The target, a cation efflux family protein from Bacteroidales (possibly one domain of it): MVSFFIVKVAIQLFVPSMEELLEKSLPADEERFIVETILQQPGVSDPHNLRTRHIGNYSAIEVHFRMDGSTSLNEAHRATREIEDRLRQKFGNRTFITTHVEPLKPANVPHNNAE

The starting binder, an antibody Fv, numbered sequentially along each chain: VH: EVQLVESGGGLVQPGGSLRLSCAASGFTLSDYIIHWVRQAPGKGLEWVASILSKYDVTSYADSVKGRFTISADTSKNTAYLQMNSLRAEDTAVYYCARFQRGYPSYDPDYYKDYWGQGTLVTVSS VL: DIQMTQSPSSLSASVGDRVTITCRASQSIRNYLAWYQQKPGSAPSLLIYSASNLQSGVPSRFSGSRSGTDFTLTISSLQPEDFATYYCQQDATSLSVTFGQGTKVEIK

Predicted complex (target, then binder):
Amino acid sequence: MVSFFIVKVAIQLFVPSMEELLEKSLPADEERFIVETILQQPGVSDPHNLRTRHIGNYSAIEVHFRMDGSTSLNEAHRATREIEDRLRQKFGNRTFITTHVEPLKPANVPHNNAE
Amino acid sequence: EVQLVESGGGLVQPGGSLRLSCAASGFTLSDYIIHWVRQAPGKGLEWVASILSKYDVTSYADSVKGRFTISADTSKNTAYLQMNSLRAEDTAVYYCARFQRGYPSYDPDYYKDYWGQGTLVTVSS
Amino acid sequence: DIQMTQSPSSLSASVGDRVTITCRASQSIRNYLAWYQQKPGSAPSLLIYSASNLQSGVPSRFSGSRSGTDFTLTISSLQPEDFATYYCQQDATSLSVTFGQGTKVEIK
């Protein structure tokens, strides 16, 4: 009973404050850094739907990017992790990062997967 | 129809400056990564610089860092290469290009590249 | 920085010959390699992207392959219009590229 009420009150107080904070995007030079970081990652292209916000002292970053559709799951996962690590080095370890890996059109086959 | 047309090449003394232009047609330049590639007479291709002007993201070869600046004017759909402190080894034909796997990925020409005709820069006393 | 070592720097061949050009990357670039043909007085033209995919309009006598960091362009039966200079290009990152030194294919 009490914990439900506390959660309900917290949500009712928190949602308007979060909406105000989330409406304010990062400065252009920081968004440039995010795009640059993604484009420096091997095999990654087409960063899009970049959404950035301040959350108090932390940042929230959501971005989509593409890899060749023949890219292995292991390579895609590693690329995502490396991008996220570089972004956290710049913006802090508590940065909320959501990346969406999307395919490009498939390259012609046959395709040698060396991994 | 996608076209890239370079201009602004010419003869310049060592230590001088020159600005090259790359006029784009048939696509919105700011959506694509544009490259400058040069070729000295009788020599191979050397990548020089790139820009994605939508986000003002640039990259430079070590041989030109601090001397060359790539930029774009979206209202003119044109990229620029400002070349300062020119040296004899900068003598080359300069191409602008849009490489395959370019940007954006939904373009039906994603796996095509486009090059301009080149513009000659001669750095000589 | 990724270095591309292309060999040979030149070769002489006759019409009908099988021609092989190699390119070695200084580190793994997966299949992010393209091959270009350049004729005198013209800009380069793309032959092969992603190591082995023929560009639209490129004759089937051209092929590309990869073994680790070694990449090969093969012309199965050389034609008179194939006398040109060939370059490999690594394009692993979107912001920068590296070209090989080039291979001039000359008539014997």

The site on the target combined a helix bearing Arg32, Val35 and Leu39, a loop from Gln41 to Leu50, and a second loop around Lys105. Heavy-chain CDR-H2 lay against the helix, CDR-H3 reached both loops, and light-chain CDR-L3 met the backbone at Leu39 and Gly43. All structures and binding outcomes here were computed, and none was measured.

## Round 1: P104Y/A92L

Heavy-chain P104Y was paired with light-chain A92L. Pro104 had grazed the target's Asp46, and Ala92 had shared a backbone hydrogen bond with its Gly43. The variant was predicted to be affinity-enhancing and became the baseline.

Leu92 kept that bond and added packing on the target's Pro42, a natural partner for an aliphatic side chain, while Tyr104 still only grazed Asp46. Elsewhere, heavy-chain Ser105 and Tyr111 gained contacts with the target's Lys105. Neither substitution could be credited alone.

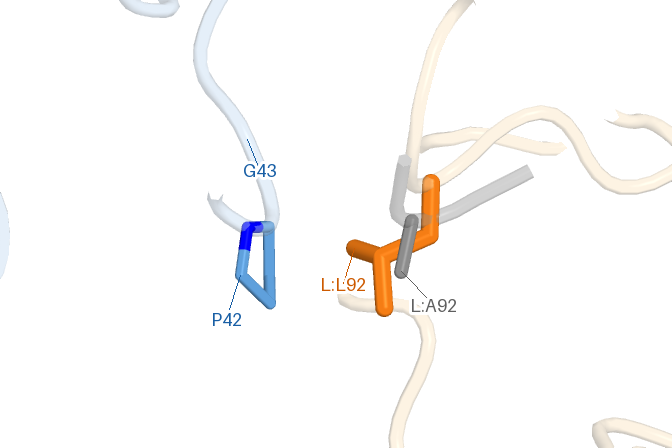
Light-chain A92L beside target Pro42 and Gly43, with the old side chain gray, the new one orange and target residues blue. These views use one predicted model apiece and draw its polar contacts as dashes; the discussion ignores those that don't recur across predictions.

## Round 2: D56Y/L92S

Heavy-chain D56Y replaced an aspartate salt-bridged to the target's Arg32, and light-chain L92S replaced the leucine on its Pro42. With both engineered in, the binder was modelled as a looser partner.

Tyr56 only brushed Arg32, and Ser92 kept just the backbone bond to Gly43. Losing the charge pair, the nonpolar packing or both probably explained the decline.

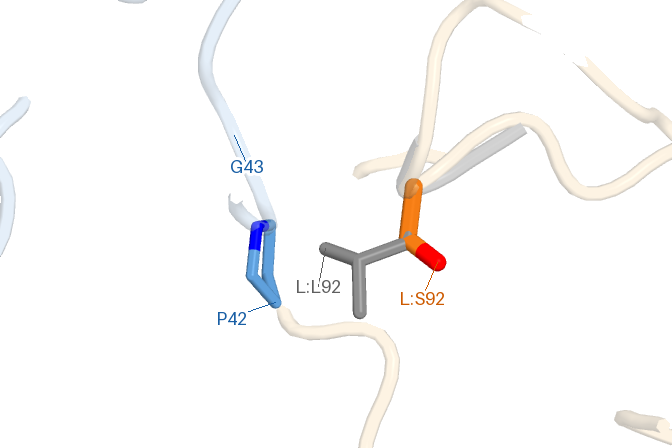
Light-chain L92S beside target Pro42 and Gly43.

## Round 3: Y55V/R101Q

In heavy-chain Y55V/R101Q, the original tyrosine had packed on the target's Val35 and Leu50, and the arginine had lightly touched its Ser45. When the binder carried both substitutions, its expected affinity fell steeply.

No reliable complex emerged, so new contacts could not be read. Valine may have been too short to cover that nonpolar patch, although R101Q could have contributed.

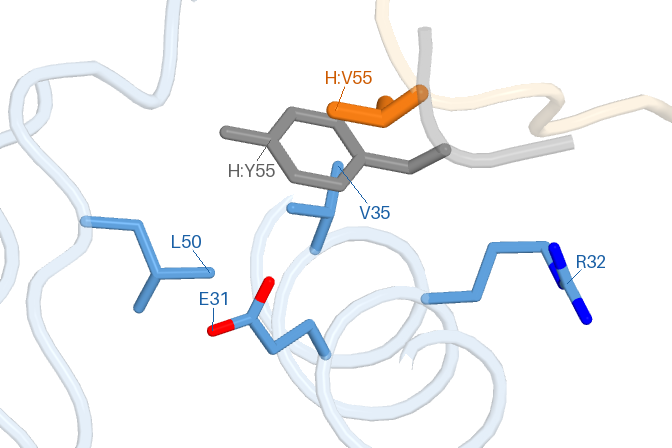
Heavy-chain Y55V with target Glu31, Arg32, Val35 and Leu50.

## Round 4: Y55M/Y106W/Y110D

Three heavy-chain tyrosines changed in Y55M/Y106W/Y110D. Tyr55 had covered the target's Val35 and Leu50, Tyr106 had grazed its Lys105, and Tyr110 had packed on that lysine. Predicted affinity went down sharply.

The binder could not be placed with confidence. Flexible methionine may have been a poor stand-in for a flat ring, but the three effects were inseparable.

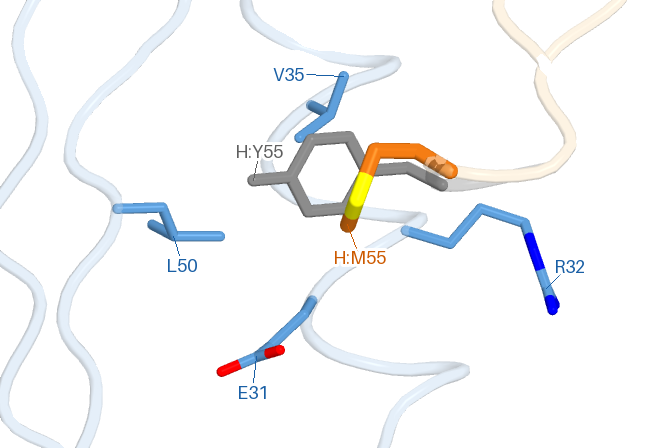
Heavy-chain Y55M with target Glu31, Arg32, Val35 and Leu50.

## Round 5: S105D/S94A

Heavy-chain S105D came with light-chain S94A. Ser105 had hydrogen-bonded to the target's Arg66 and, through backbone, to its Lys105; Ser94 had skimmed the target's Leu39, Val44 and Ser45. All told, the variant was computed to bind much as before, and the baseline stood.

Asp105 formed a salt bridge with Arg66 but lost the Lys105 bond, plausibly an even trade. Ala94 made the same faint contacts as serine.

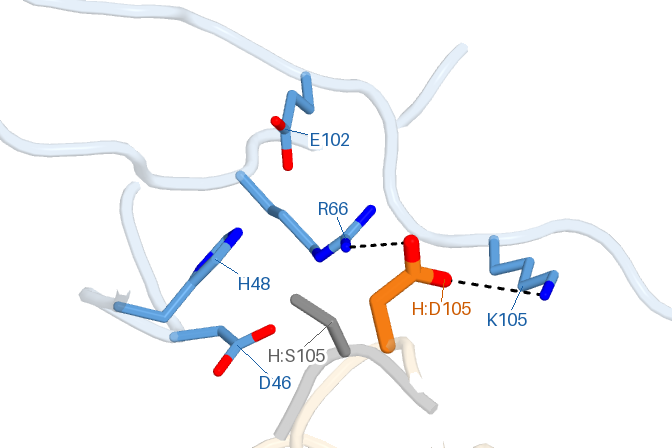
Heavy-chain S105D with target Asp46, His48, Arg66, Glu102 and Lys105.

## Round 6: Y55I

Heavy-chain Y55I alone replaced the ring lying on the target's Val35 and Leu50. Here, predicted binding got far worse.

No trustworthy binding geometry was found, and this time a single substitution was responsible. Together with the valine and methionine variants, it suggested that hydrophobicity was insufficient and that the patch needed tyrosine's breadth and reach.

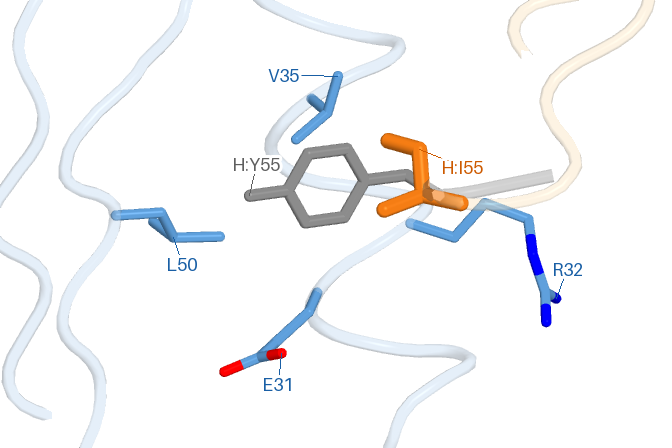
Heavy-chain Y55I with target Glu31, Arg32, Val35 and Leu50.

## Round 7: R101V/Y106S

Heavy-chain R101V/Y106S altered two residues with slight contacts, Arg101 at the target's Ser45 and Tyr106 at its Lys105. The pair was predicted to be affinity-lowering.

Val101 grazed the target's Leu104, and Ser106 had no lasting contact. Heavy-chain Ser105 and Tyr111 lost their hydrogen bonds to the target's Lys105, while heavy-chain Tyr104 and light-chain Ser94 gained contacts. CDR-H3 may have shifted unfavorably, but the cause was not isolated.

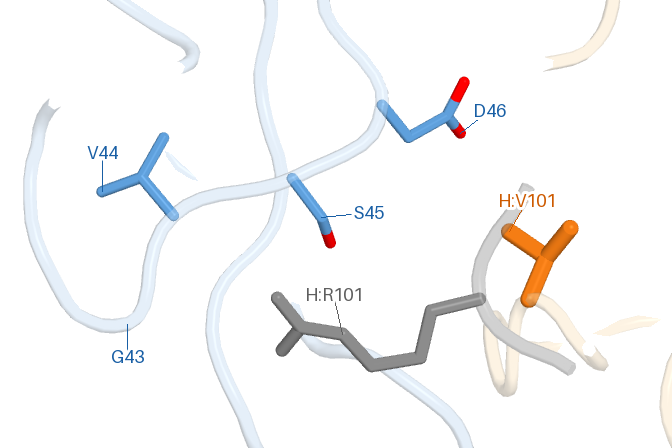
Heavy-chain R101V beside target Gly43, Val44, Ser45 and Asp46.

## Round 8: I33L/Y110L/S94N

Heavy-chain I33L/Y110L was combined with light-chain S94N. Ile33 had packed on the target's Leu39 and Tyr110 on its Lys105, while Ser94 had skimmed its Leu39, Val44 and Ser45. In the model, the target found this variant a looser partner.

Asn94 packed on Leu39 and Ser45 and hydrogen-bonded to the Val44 backbone. However, Leu33 barely reached Leu39, Leu110 lost steady contact, and two hydrogen bonds to Lys105 disappeared. The losses apparently outweighed the gains.

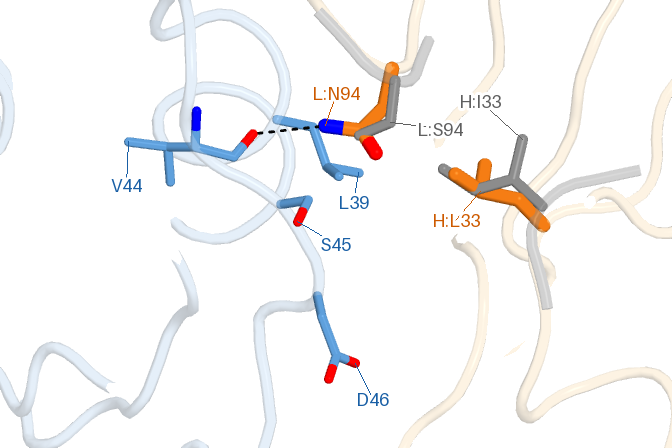
Light-chain S94N and heavy-chain I33L with target Leu39, Val44, Ser45 and Asp46.

## Round 9: L52Y

Heavy-chain L52Y enlarged a residue that had only just reached the target's Val35 and Leu39. With it, expected affinity held roughly steady, and the baseline was retained.

Tyr52 packed on both helix residues, and light-chain Arg30 gained a hydrogen bond to the target's Thr71. The contacts did not explain why this brought no benefit.

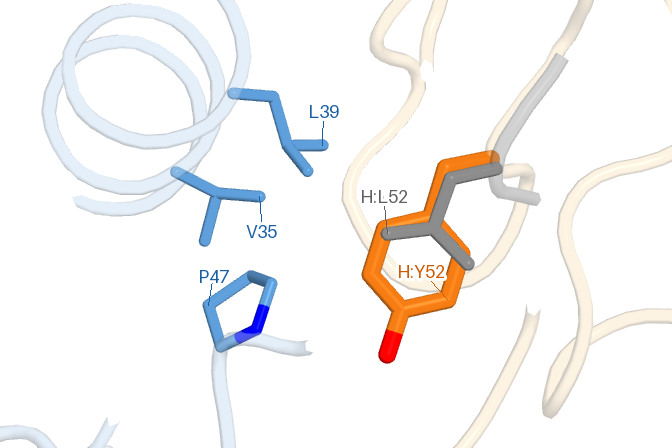
Heavy-chain L52Y with target Val35, Leu39 and Pro47.

## Round 10: Y110F/Y111N

Heavy-chain Y110F/Y111N changed neighboring tyrosines. Both had packed on the target's Lys105, and Tyr111 had also bonded to its backbone and rested on Pro106 and Ala107. Predicted affinity stayed about the same, leaving the baseline in place.

Phe110 merely grazed Lys105, Asn111 had no steady contact, and heavy-chain Ser105 lost its bond to the lysine. These contacts seemed less important than they looked.

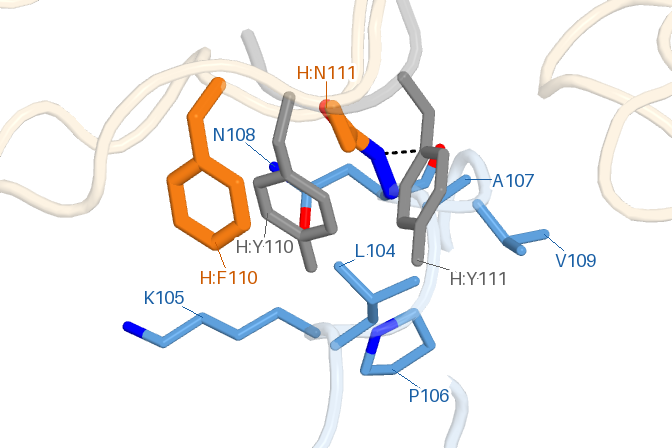
Heavy-chain Y110F/Y111N beside the target segment from Leu104 to Val109.

## Round 11: Y104R

Heavy-chain Y104R put a positive charge where tyrosine had brushed the target's Asp46. Overall, the variant was computed to bind about as well as the baseline and was not kept.

Arg104 likewise only brushed Asp46, and two hydrogen bonds elsewhere were lost. The opposite charges formed no salt bridge, which may explain the lack of gain.

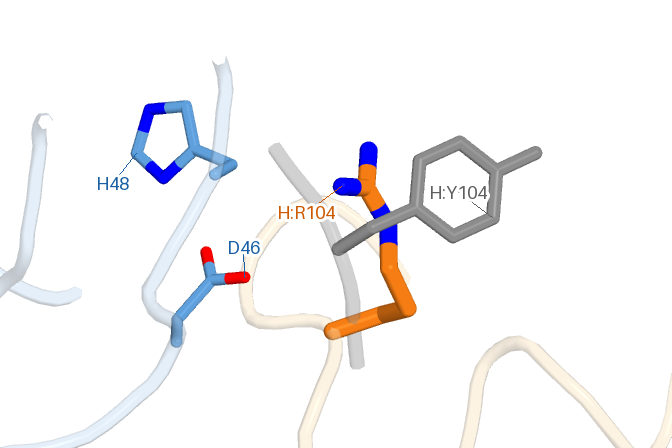
Heavy-chain Y104R beside target Asp46 and His48.

## Round 12: P108D

Heavy-chain P108D replaced a CDR-H3 proline that had no steady contact with the target. Modelled binding got better, and the variant became the baseline.

Asp108 had no steady contact either, so the interface offered no explanation. Removing proline's backbone constraint or adding negative charge may have helped indirectly.

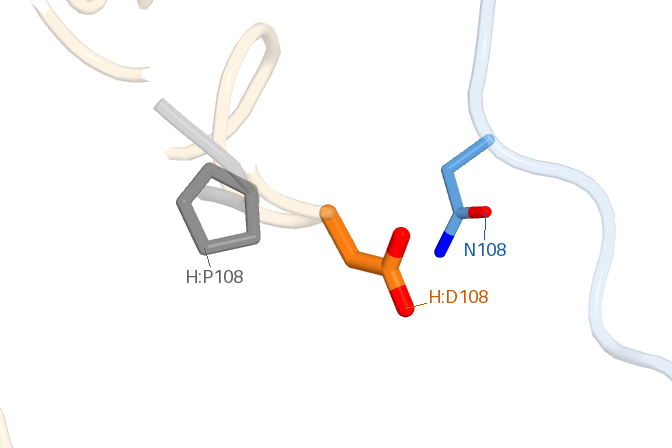
Heavy-chain P108D with target Asn108.

## Round 13: L52Y/Y103S/Y106D

In heavy-chain L52Y/Y103S/Y106D, Leu52 had grazed the target's Val35 and Leu39, Tyr103 had packed on its Asp46, and Tyr106 had brushed its Lys105. The combination was predicted to be affinity-enhancing and was carried forward.

Tyr52 packed on Val35 and Leu39, while Ser103 and Asp106 made no steady contact. Because L52Y alone had been neutral on the previous baseline, the gain may have depended on the smaller, polar CDR-H3 residues or on the combination.

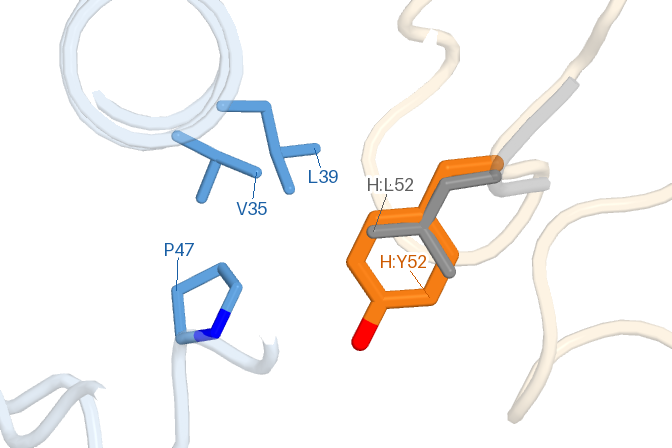
Heavy-chain L52Y with target Val35, Leu39 and Pro47.

## Round 14: Y111L/S52N

Heavy-chain Y111L accompanied light-chain S52N. Tyr111 had bonded to the backbone of the target's Lys105 and packed on its Ala107; Ser52 had no steady contact. The variant was expected to be a looser partner and was set aside.

Leu111 packed on the target's Ala107 and Asn108 without the hydrogen bond, Asn52 stayed out of contact, and heavy-chain Arg101 lost its packing on the target's Leu104. Since the Y111N variant had lost its hold on Lys105 at little cost, the missing bond was an incomplete explanation.

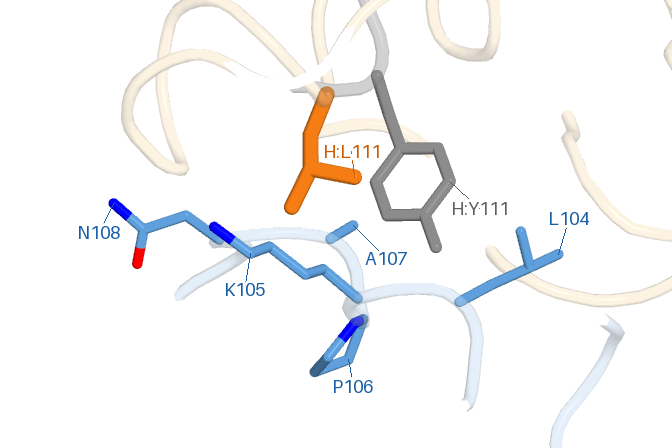
Heavy-chain Y111L beside the target segment from Leu104 to Asn108.

## The resulting design

The best design came from round 13 and carried heavy-chain L52Y/Y103S/P104Y/Y106D/P108D with light-chain A92L. It was predicted to bind far better than the starting antibody, with a confidently modelled interface.

Its sequence: VH: EVQLVESGGGLVQPGGSLRLSCAASGFTLSDYIIHWVRQAPGKGLEWVASIYSKYDVTSYADSVKGRFTISADTSKNTAYLQMNSLRAEDTAVYYCARFQRGSYSDDDDYYKDYWGQGTLVTVSS VL: DIQMTQSPSSLSASVGDRVTITCRASQSIRNYLAWYQQKPGSAPSLLIYSASNLQSGVPSRFSGSRSGTDFTLTISSLQPEDFATYYCQQDLTSLSVTFGQGTKVEIK

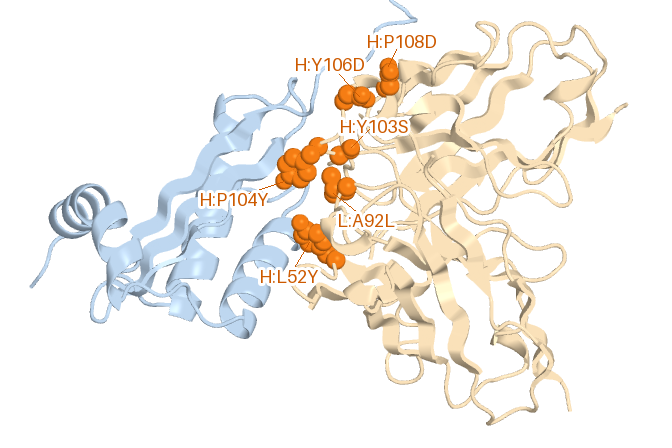
The whole final complex, with the target pale blue, the binder pale orange and side chains that differ from the start as orange spheres.

## What the target wants

Most clearly, the predictions favored heavy-chain Tyr55 over the target's Val35 and Leu50. Around it, they favored nonpolar cover of the target's helix by heavy-chain Ile33, Tyr52 and Val57 and light-chain Leu95. Less directly, they supported an acidic heavy-chain Asp56 opposite the target's Arg32, and light-chain Leu92 packing on its Pro42 while bonding to the Gly43 backbone.

In CDR-H3, they favored aspartate over proline at 108 and, as part of a combination, small polar residues at 103 and 106. Arg101 and an aromatic residue at 110 appeared worth keeping against the target's Leu104 and Lys105, though neither was tested alone.

The main thing to avoid was an aliphatic replacement for heavy-chain Tyr55. Nor did an added contact guarantee progress: a new salt bridge and fuller packing each appeared in variants with essentially unchanged predicted affinity.